Q: The target is an acyltransferase from the Bacteroidota/Chlorobiota group, possibly a single domain of it.

Target sequence: MDEGVFISQHCTVSGTVHIGRNTLIGGFVTIIDGNHVFSDSASPVKTQGGVQKPIDIGEDVWIGTNSVILQGVRIGDHAVVAANATVTKDVPDWAVVAGTPARVIRDRREEA

Starting minibinder: SDRVTLENVTITASESREVNAMIREIRAQARKLGEDKQIRLERKNFIAIKEPDGDIIIRRRDQ

Computed backbone of the complex, before any changes:
Amino acid sequence: MDEGVFISQHCTVSGTVHIGRNTLIGGFVTIIDGNHVFSDSASPVKTQGGVQKPIDIGEDVWIGTNSVILQGVRIGDHAVVAANATVTKDVPDWAVVAGTPARVIRDRREEA
Amino acid sequence: SDRVTLENVTITASESREVNAMIREIRAQARKLGEDKQIRLERKNFIAIKEPDGDIIIRRRDQ
């Protein structure tokens, strides 16, 4: 049995991501640990600098195709990120999340 | 640690096979050689490094 990490095609990681064992990253997934500061409404965004926060993906996670994972997010063990999701906040262990922005839609341990 | 850490990588279709093969190979070597040696793999586009109790680190190879 392969207990490693599998990373599908056309994925982009800008910055740093940590990925636990048995996790599958779907194709066309974008993981970005940086963001631009925009809190000063009187200045252009590009002049306000950036923030880098590593992303942590747990064990036995499935990141669906074409999903985006943003800075500082922790995705818990056994979570599922549905395809085409934008993950802007932490995902609890065993959660299934979907949408843009992603929201918990059920616990993976529940009968669907 | 069995974690994989990716640092500033973009993976194309053909490069996915390279990266996944490297992860499998370095993990297999770590099991065979035990947990007390650093392992370093270099391939066409990527470098993989495994410290004894560290993550598998994947970085794009400098040209």

A: All structures and binding effects here are model predictions, not experimental findings.

Q: What happens when the binder's glutamate 7 goes to glutamine and asparagine 8 to aspartate?

A: The mutant ranks about level, so the starting design remains the incumbent. Position 7, in the first strand, still only grazes target Gly15 and Thr16. In the following loop, Asp8 keeps asparagine's hydrogen bonds to the backbone of target Gly15, probably because the two are so alike in shape.

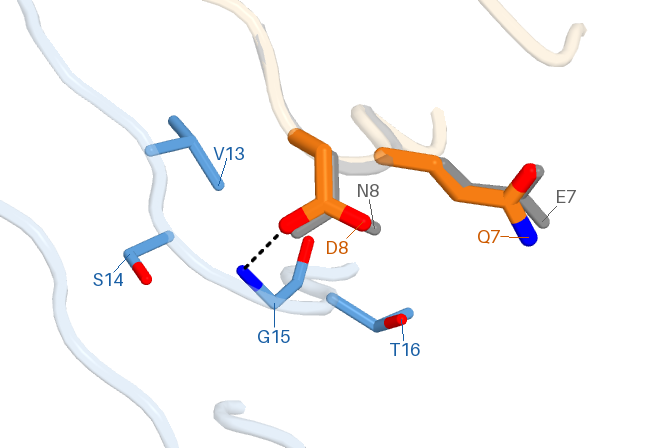
Glutamate 7 to glutamine and asparagine 8 to aspartate near target Gly15 and Thr16, with old side chains gray, new ones orange and the target blue. In every panel, a dashed line is a polar contact in that particular model; the text goes by what most predictions agree on, which may be fewer bonds.

Q: And threonine 12 to serine?

A: It is a better predicted binder and becomes the incumbent. This loop position just brushes target Gln9 and His10 with or without threonine's methyl group, so the contacts leave the gain unexplained.

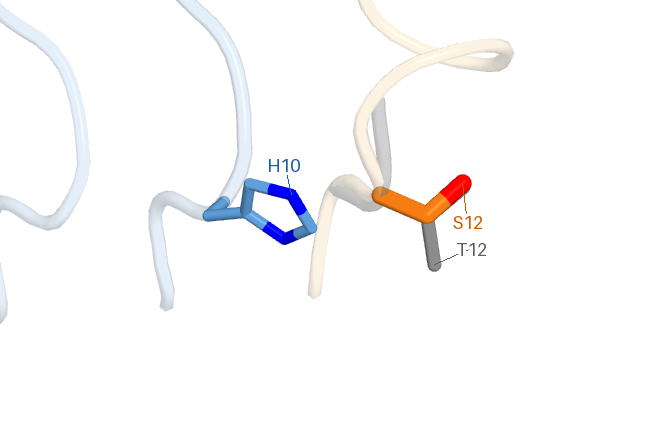
Threonine 12 to serine beside target His10.

Q: What about threonine 5 to valine with glutamate 7 to glycine?

A: That mutant ranks lower. Val5 still rests against target His18 but lacks the hydroxyl that hydrogen-bonded to it, while glycine may loosen the first strand. New hydrogen bonds form to target Thr12 and Val13, but binder Leu6 loses target Ile19 and binder Ala13 loses target His10. Either substitution could be responsible.

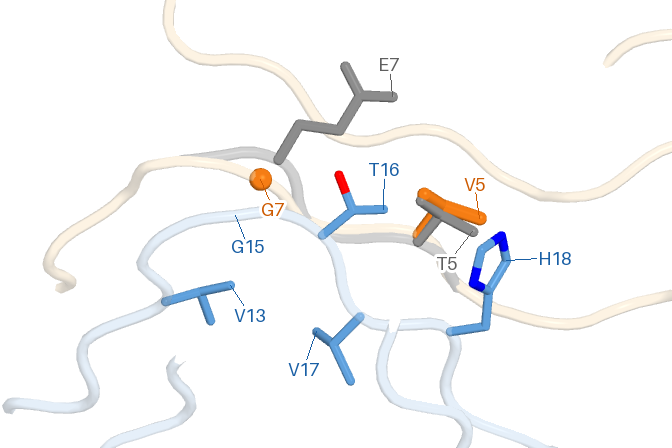
Threonine 5 to valine and glutamate 7 to glycine along target Gly15 to His18.

Q: How does arginine 3 to glutamate fare?

A: It is predicted to impair binding. Glu3, in the opening loop, still hydrogen-bonds to target His18 but trades contact with target Ile19 for Gly20, and binder Thr5 loses its hold on that histidine. A negative charge may also sit poorly near target Asp56, which forms a salt bridge with Arg3 in the starting design.

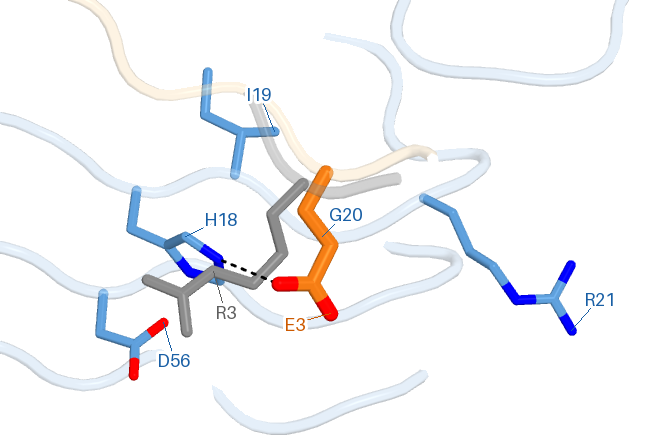
Arginine 3 to glutamate near target His18, Ile19, Gly20 and Asp56.

Q: Suppose leucine 6 goes to valine and valine 19 to isoleucine?

A: The mutant comes out far behind. Leu6 reaches from the first strand into a hydrophobic patch of target Ile7, Val13, Val17 and Ile19. The shorter valine keeps the backbone bond to Val17, but its side chain reaches only Val13. Helix position 19 hardly meets the target either way, so lost packing at position 6 is the likelier cause.

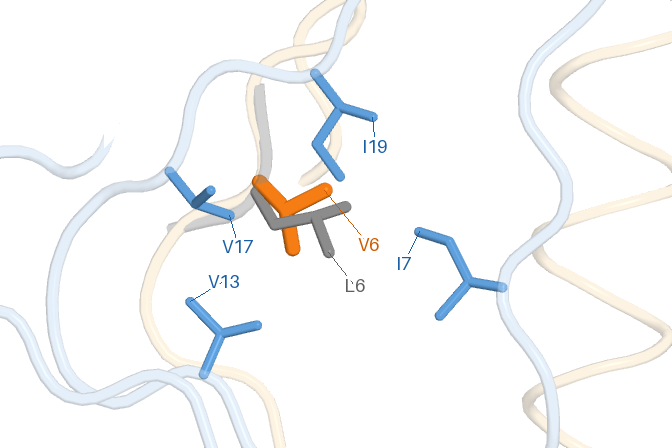
Leucine 6 to valine among target Ile7, Val13, Val17 and Ile19.

Q: What does arginine 24 to proline do?

A: It is inferior by the score. Neither residue makes a lasting target contact here. Proline lacks the backbone NH that a helix needs, so it may disturb the binder's first helix.

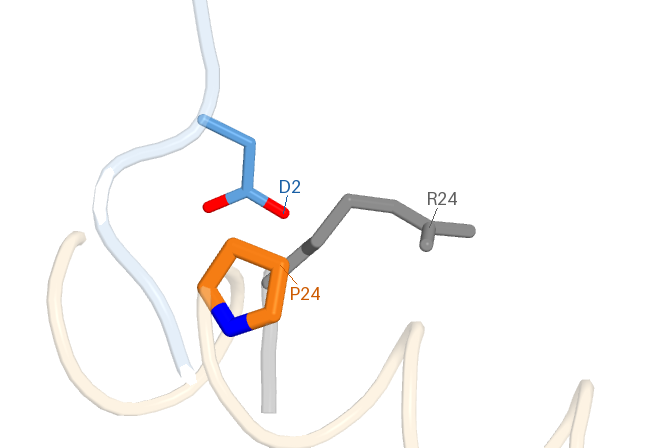
Arginine 24 to proline near target Asp2.

Q: And leucine 6 to glutamine with isoleucine 11 to valine?

A: This is a much poorer predicted binder. Its placement on the target is too uncertain to read contacts from. A polar amide would plausibly suit Leu6's hydrophobic patch badly, though the smaller side chain at position 11 may contribute.

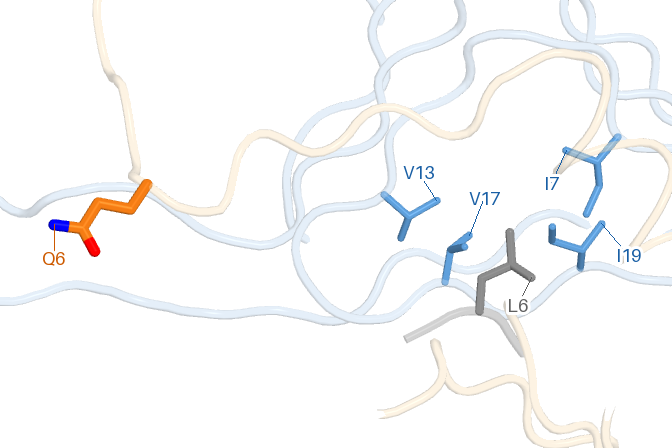
Leucine 6 to glutamine, overlaid on the earlier design's pose, with target Ile7, Val13, Val17 and Ile19.

Q: What about isoleucine 11 to leucine with glutamate 15 to alanine?

A: The pair is predicted to improve binding, and this mutant becomes the incumbent. Leu11, in the second strand, keeps the backbone bonds to target His10 and Cys11 and adds contact with target Ile7, perhaps because it branches farther from the backbone. Binder Arg3 loses target Ile19, and binder Ala13 loses target His10. Position 15 stays clear of the target, but alanine may steady the helix, so the credit cannot be divided.

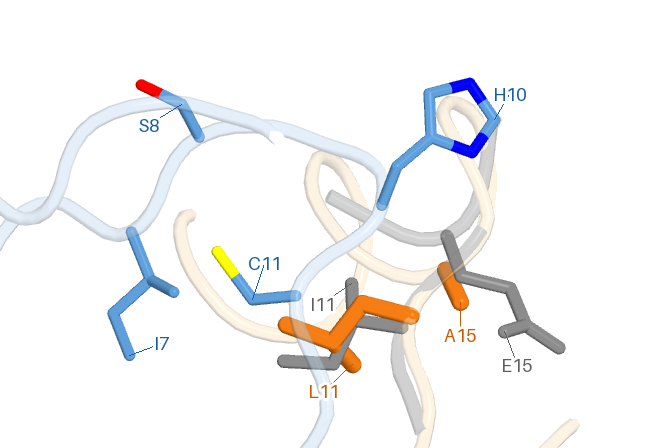
Isoleucine 11 to leucine and glutamate 15 to alanine, with target Ile7, His10 and Cys11.

Q: How do asparagine 8 to leucine and valine 9 to isoleucine compare?

A: They rank far lower. No reliable bound arrangement emerges. In the incumbent, Asn8 bonds to the backbone of target Gly15, and Val9 pairs with and leans against target Val13. Leucine cannot supply asparagine's side-chain hydrogen bond, and isoleucine adds bulk next door.

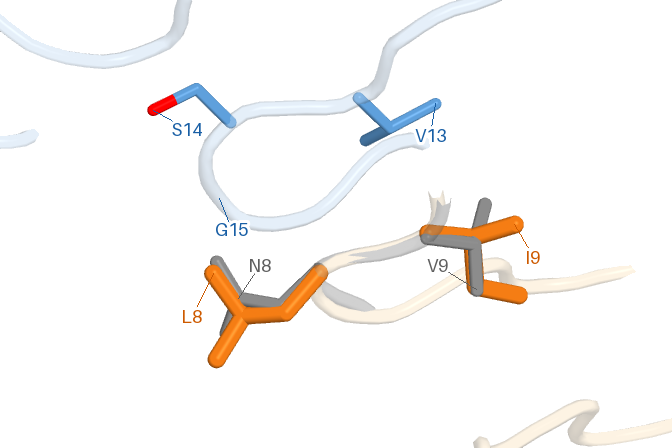
Asparagine 8 to leucine and valine 9 to isoleucine beside target Val13, Ser14 and Gly15.

Q: And arginine 3 to histidine with asparagine 8 to glutamine?

A: The mutant is greatly inferior by the score. His3 lies against target Ile19 and Gly20, giving up arginine's contact with target His18 and salt bridge to Asp56. Gln8 touches target Ser14 and keeps the main-chain bond to Gly15, but loses the side-chain one, perhaps by being too long. Both losses may matter.

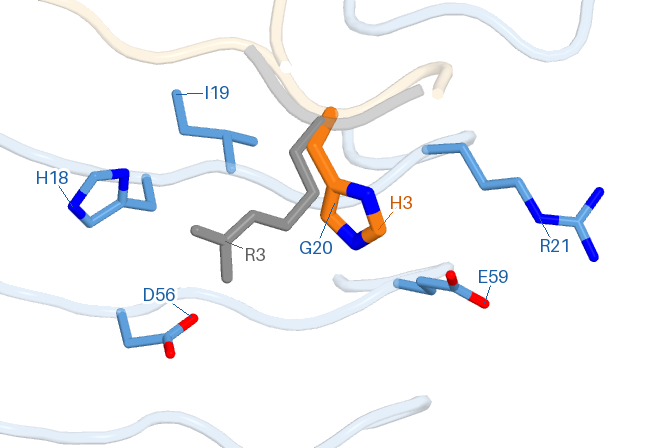
Arginine 3 to histidine near target His18, Ile19, Gly20 and Asp56.

Q: What comes of glutamate 7 to aspartate with threonine 10 to serine?

A: That mutant comes out behind. Asp7 gains a hydrogen bond to target Thr16, and position 10 still only skims target Cys11 and Thr12, so contacts do not explain the drop. Both new residues favor strands less than the old ones, which could be the cost.

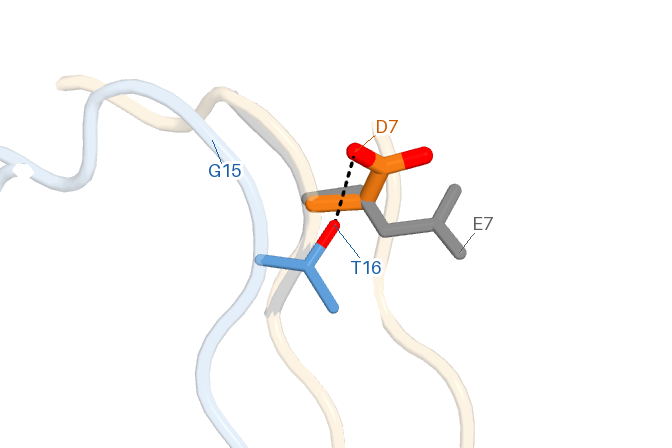
Glutamate 7 to aspartate beside target Gly15 and Thr16.

Q: What about glutamate 7 to lysine with serine 16 to alanine?

A: It ranks higher and takes over as the incumbent. Lys7 settles against target Thr16, which glutamate only grazed, and its positive charge may suit this acidic target. Ala16 gives up a hydrogen bond to the backbone of target Ile7 but still touches target Gln9, and alanine generally favors helices. Either or both could supply the gain.

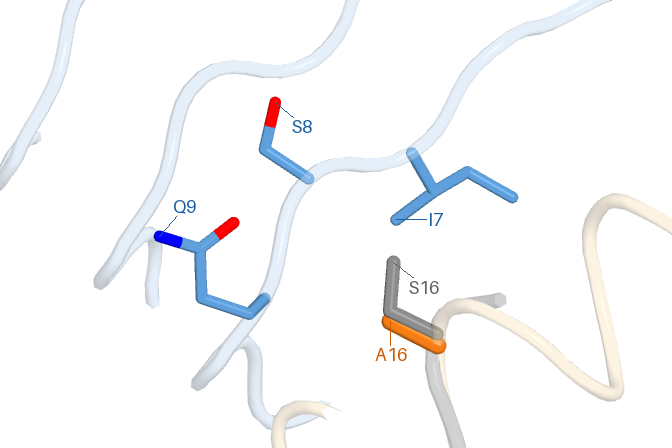
Serine 16 to alanine near target Ile7, Ser8 and Gln9.

Q: Suppose valine 9 goes to phenylalanine and leucine 11 to histidine?

A: The pair is predicted to impair binding severely. Phe9 retains the contacts with target Val13. His11 hydrogen-bonds to the backbone of target Ser8, His10 and Cys11 but abandons target Ile7, and binder Lys7 loses target Thr16. The polar contacts may not repay the lost hydrophobic one, or the phenyl ring may be too bulky.

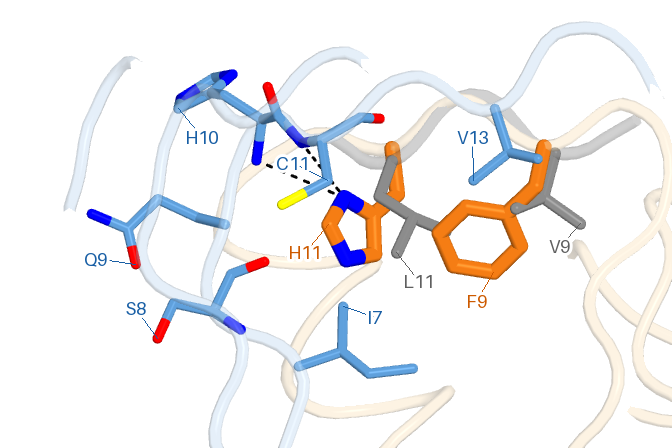
Leucine 11 to histidine and valine 9 to phenylalanine, with target Ile7 to Cys11 and Val13.

Q: And leucine 11 to valine with arginine 27 to tyrosine?

A: This mutant falls far behind in the prediction. Val11 keeps its backbone bonds but no longer reaches target Ile7. In the helix, Tyr27 touches target Gly4 but loses arginine's salt bridge to target Asp2 and contact with Glu3. Binder Lys7 also leaves target Thr16.

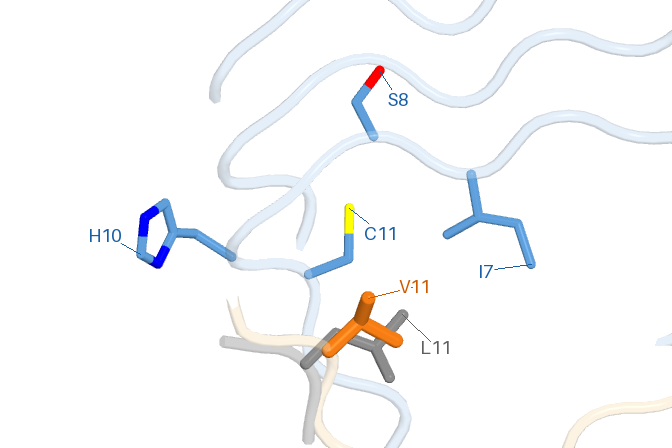
Leucine 11 to valine near target Ile7, His10 and Cys11.

Q: How about asparagine 8 to leucine with serine 12 to methionine?

A: It is a far poorer predicted binder. The prediction cannot place it dependably on the target. Both loop positions become larger and hydrophobic, and suspicion falls on Leu8, which this mutant shares with an earlier one that was equally hard to place.

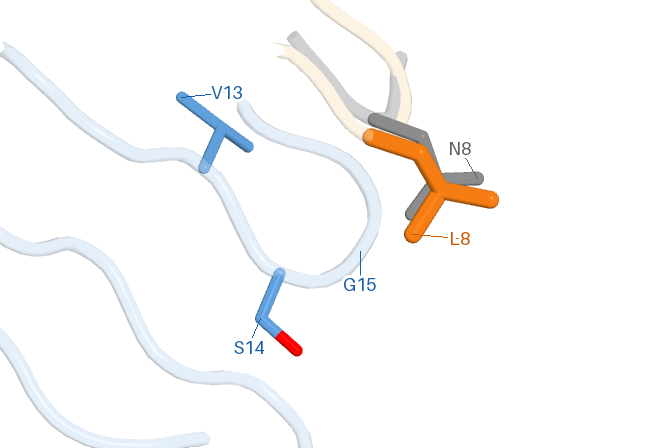
Asparagine 8 to leucine beside target Val13, Ser14 and Gly15.

Q: What does asparagine 8 to leucine do alone?

A: It ranks much lower by itself. Leu8 touches target Ser14 and Gly15 and keeps the main-chain bond, but the side-chain hydrogen bond to Gly15 disappears, as does binder Lys7's contact with target Thr16. Considering the aspartate and glutamine mutants too, this turn seems to need a short polar side chain.

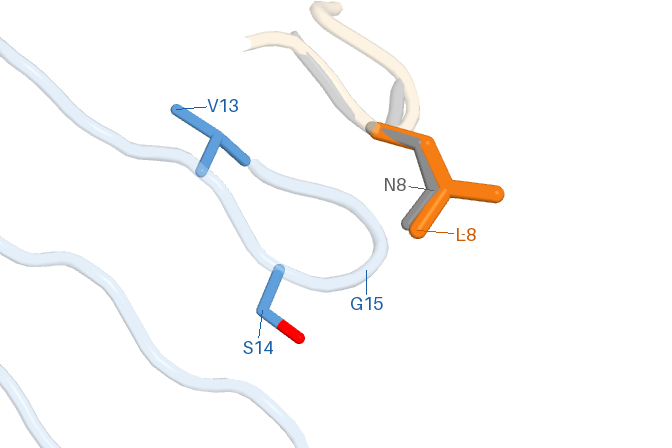
Asparagine 8 to leucine as the sole substitution, with target Val13, Ser14 and Gly15.

Q: And leucine 6 to tyrosine with leucine 11 to methionine?

A: The mutant is far inferior by the score. Tyr6 keeps leucine's contacts and adds target Val5, while Met11 still reaches target Ile7, so no lost contact explains it. The large ring with its hydroxyl, or the more flexible methionine, may fit the patch less well.

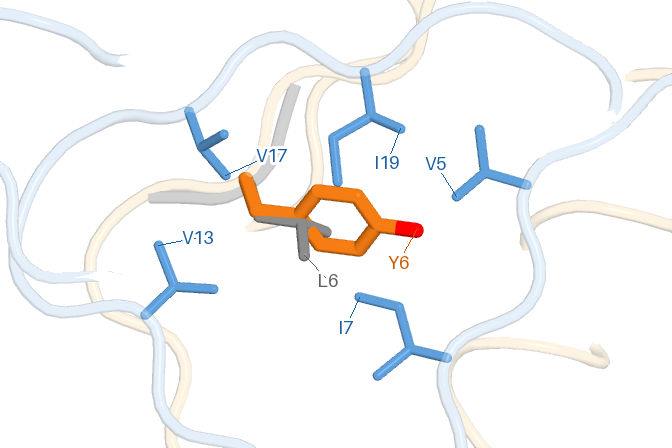
Leucine 6 to tyrosine among target Val5, Ile7, Val13, Val17 and Ile19.

Q: What about lysine 7 to glutamate with arginine 27 to tyrosine?

A: That comes out behind. Glu7 returns to merely brushing target Gly15 and Thr16, and Tyr27 again keeps only target Gly4, without the salt bridge to Asp2. Each substitution makes the binder more negative, which may be unwelcome against an acidic partner.

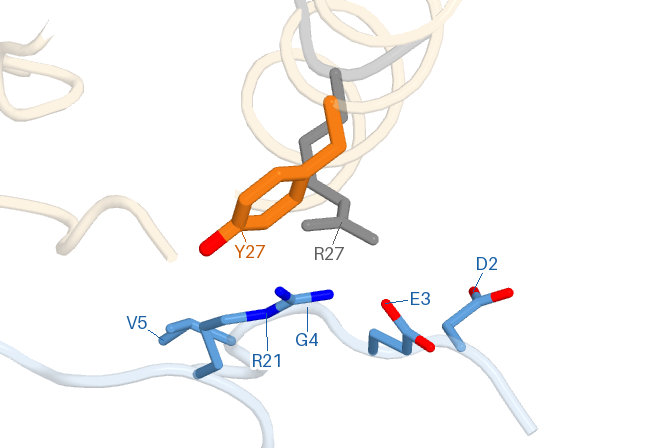
Arginine 27 to tyrosine near target Asp2, Glu3 and Gly4.

Q: And leucine 6 to tyrosine with valine 9 to leucine?

A: The pair is predicted to impair binding. Tyr6 again extends to target Val5, and binder Asp2 gains contact with target Arg21. Leu9 keeps the backbone bond to target Val13 but loses the side-chain contact. The drop is smaller than when Tyr6 accompanies Met11, suggesting that the partner substitution matters too.

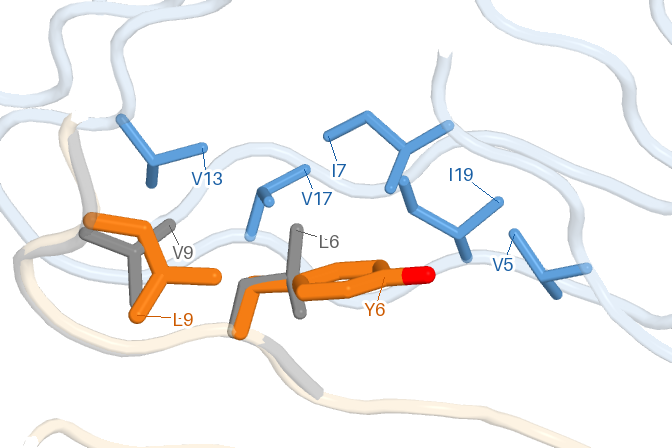
Leucine 6 to tyrosine and valine 9 to leucine, with target Val5, Ile7, Val13, Val17 and Ile19.

Q: Which design is best overall?

A: The incumbent, which ranks far above the start and has a confidently predicted interface. It carries glutamate 7 to lysine, isoleucine 11 to leucine, threonine 12 to serine, glutamate 15 to alanine and serine 16 to alanine.

Final sequence: SDRVTLKNVTLSASAAREVNAMIREIRAQARKLGEDKQIRLERKNFIAIKEPDGDIIIRRRDQ

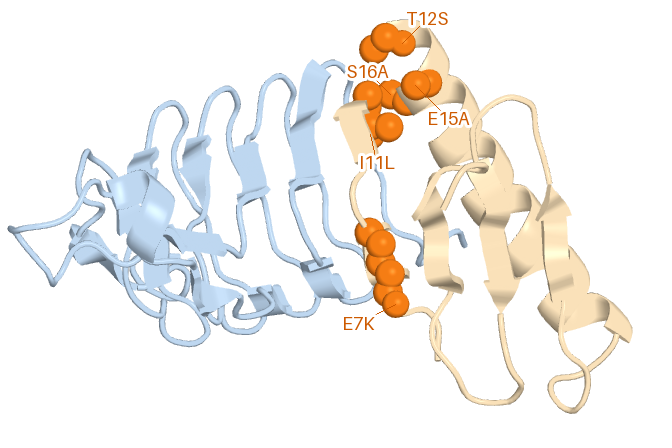
The final complex, with the target pale blue, the binder pale orange and side chains that differ from the start as orange spheres.

Q: What does this target want from a binder?

A: The predictions favor backbone pairing along target His10 to Ile19, through binder Val4, Leu6, Asn8, Val9 and Leu11. Medium-sized aliphatic side chains cover the hydrophobic patch: leucine at 6, valine at 9 against target Val13, and leucine at 11 reaching target Ile7. Position 8 needs a short polar group, asparagine or apparently aspartate, to bond to target Gly15.

Around this core, they favor binder Arg3 and Thr5 at target His18, Lys7 on target Thr16, and Arg27 paired with target Asp2, along with serine at 12 and alanines at 15 and 16. Many of these preferences rest on paired substitutions and are tentative.

They disfavor leucine at 8, glutamate at 3 and proline at helix position 24, and, less certainly, shortened, polar or aromatic replacements in the hydrophobic patch. Extra contacts do not by themselves make a better predicted binder.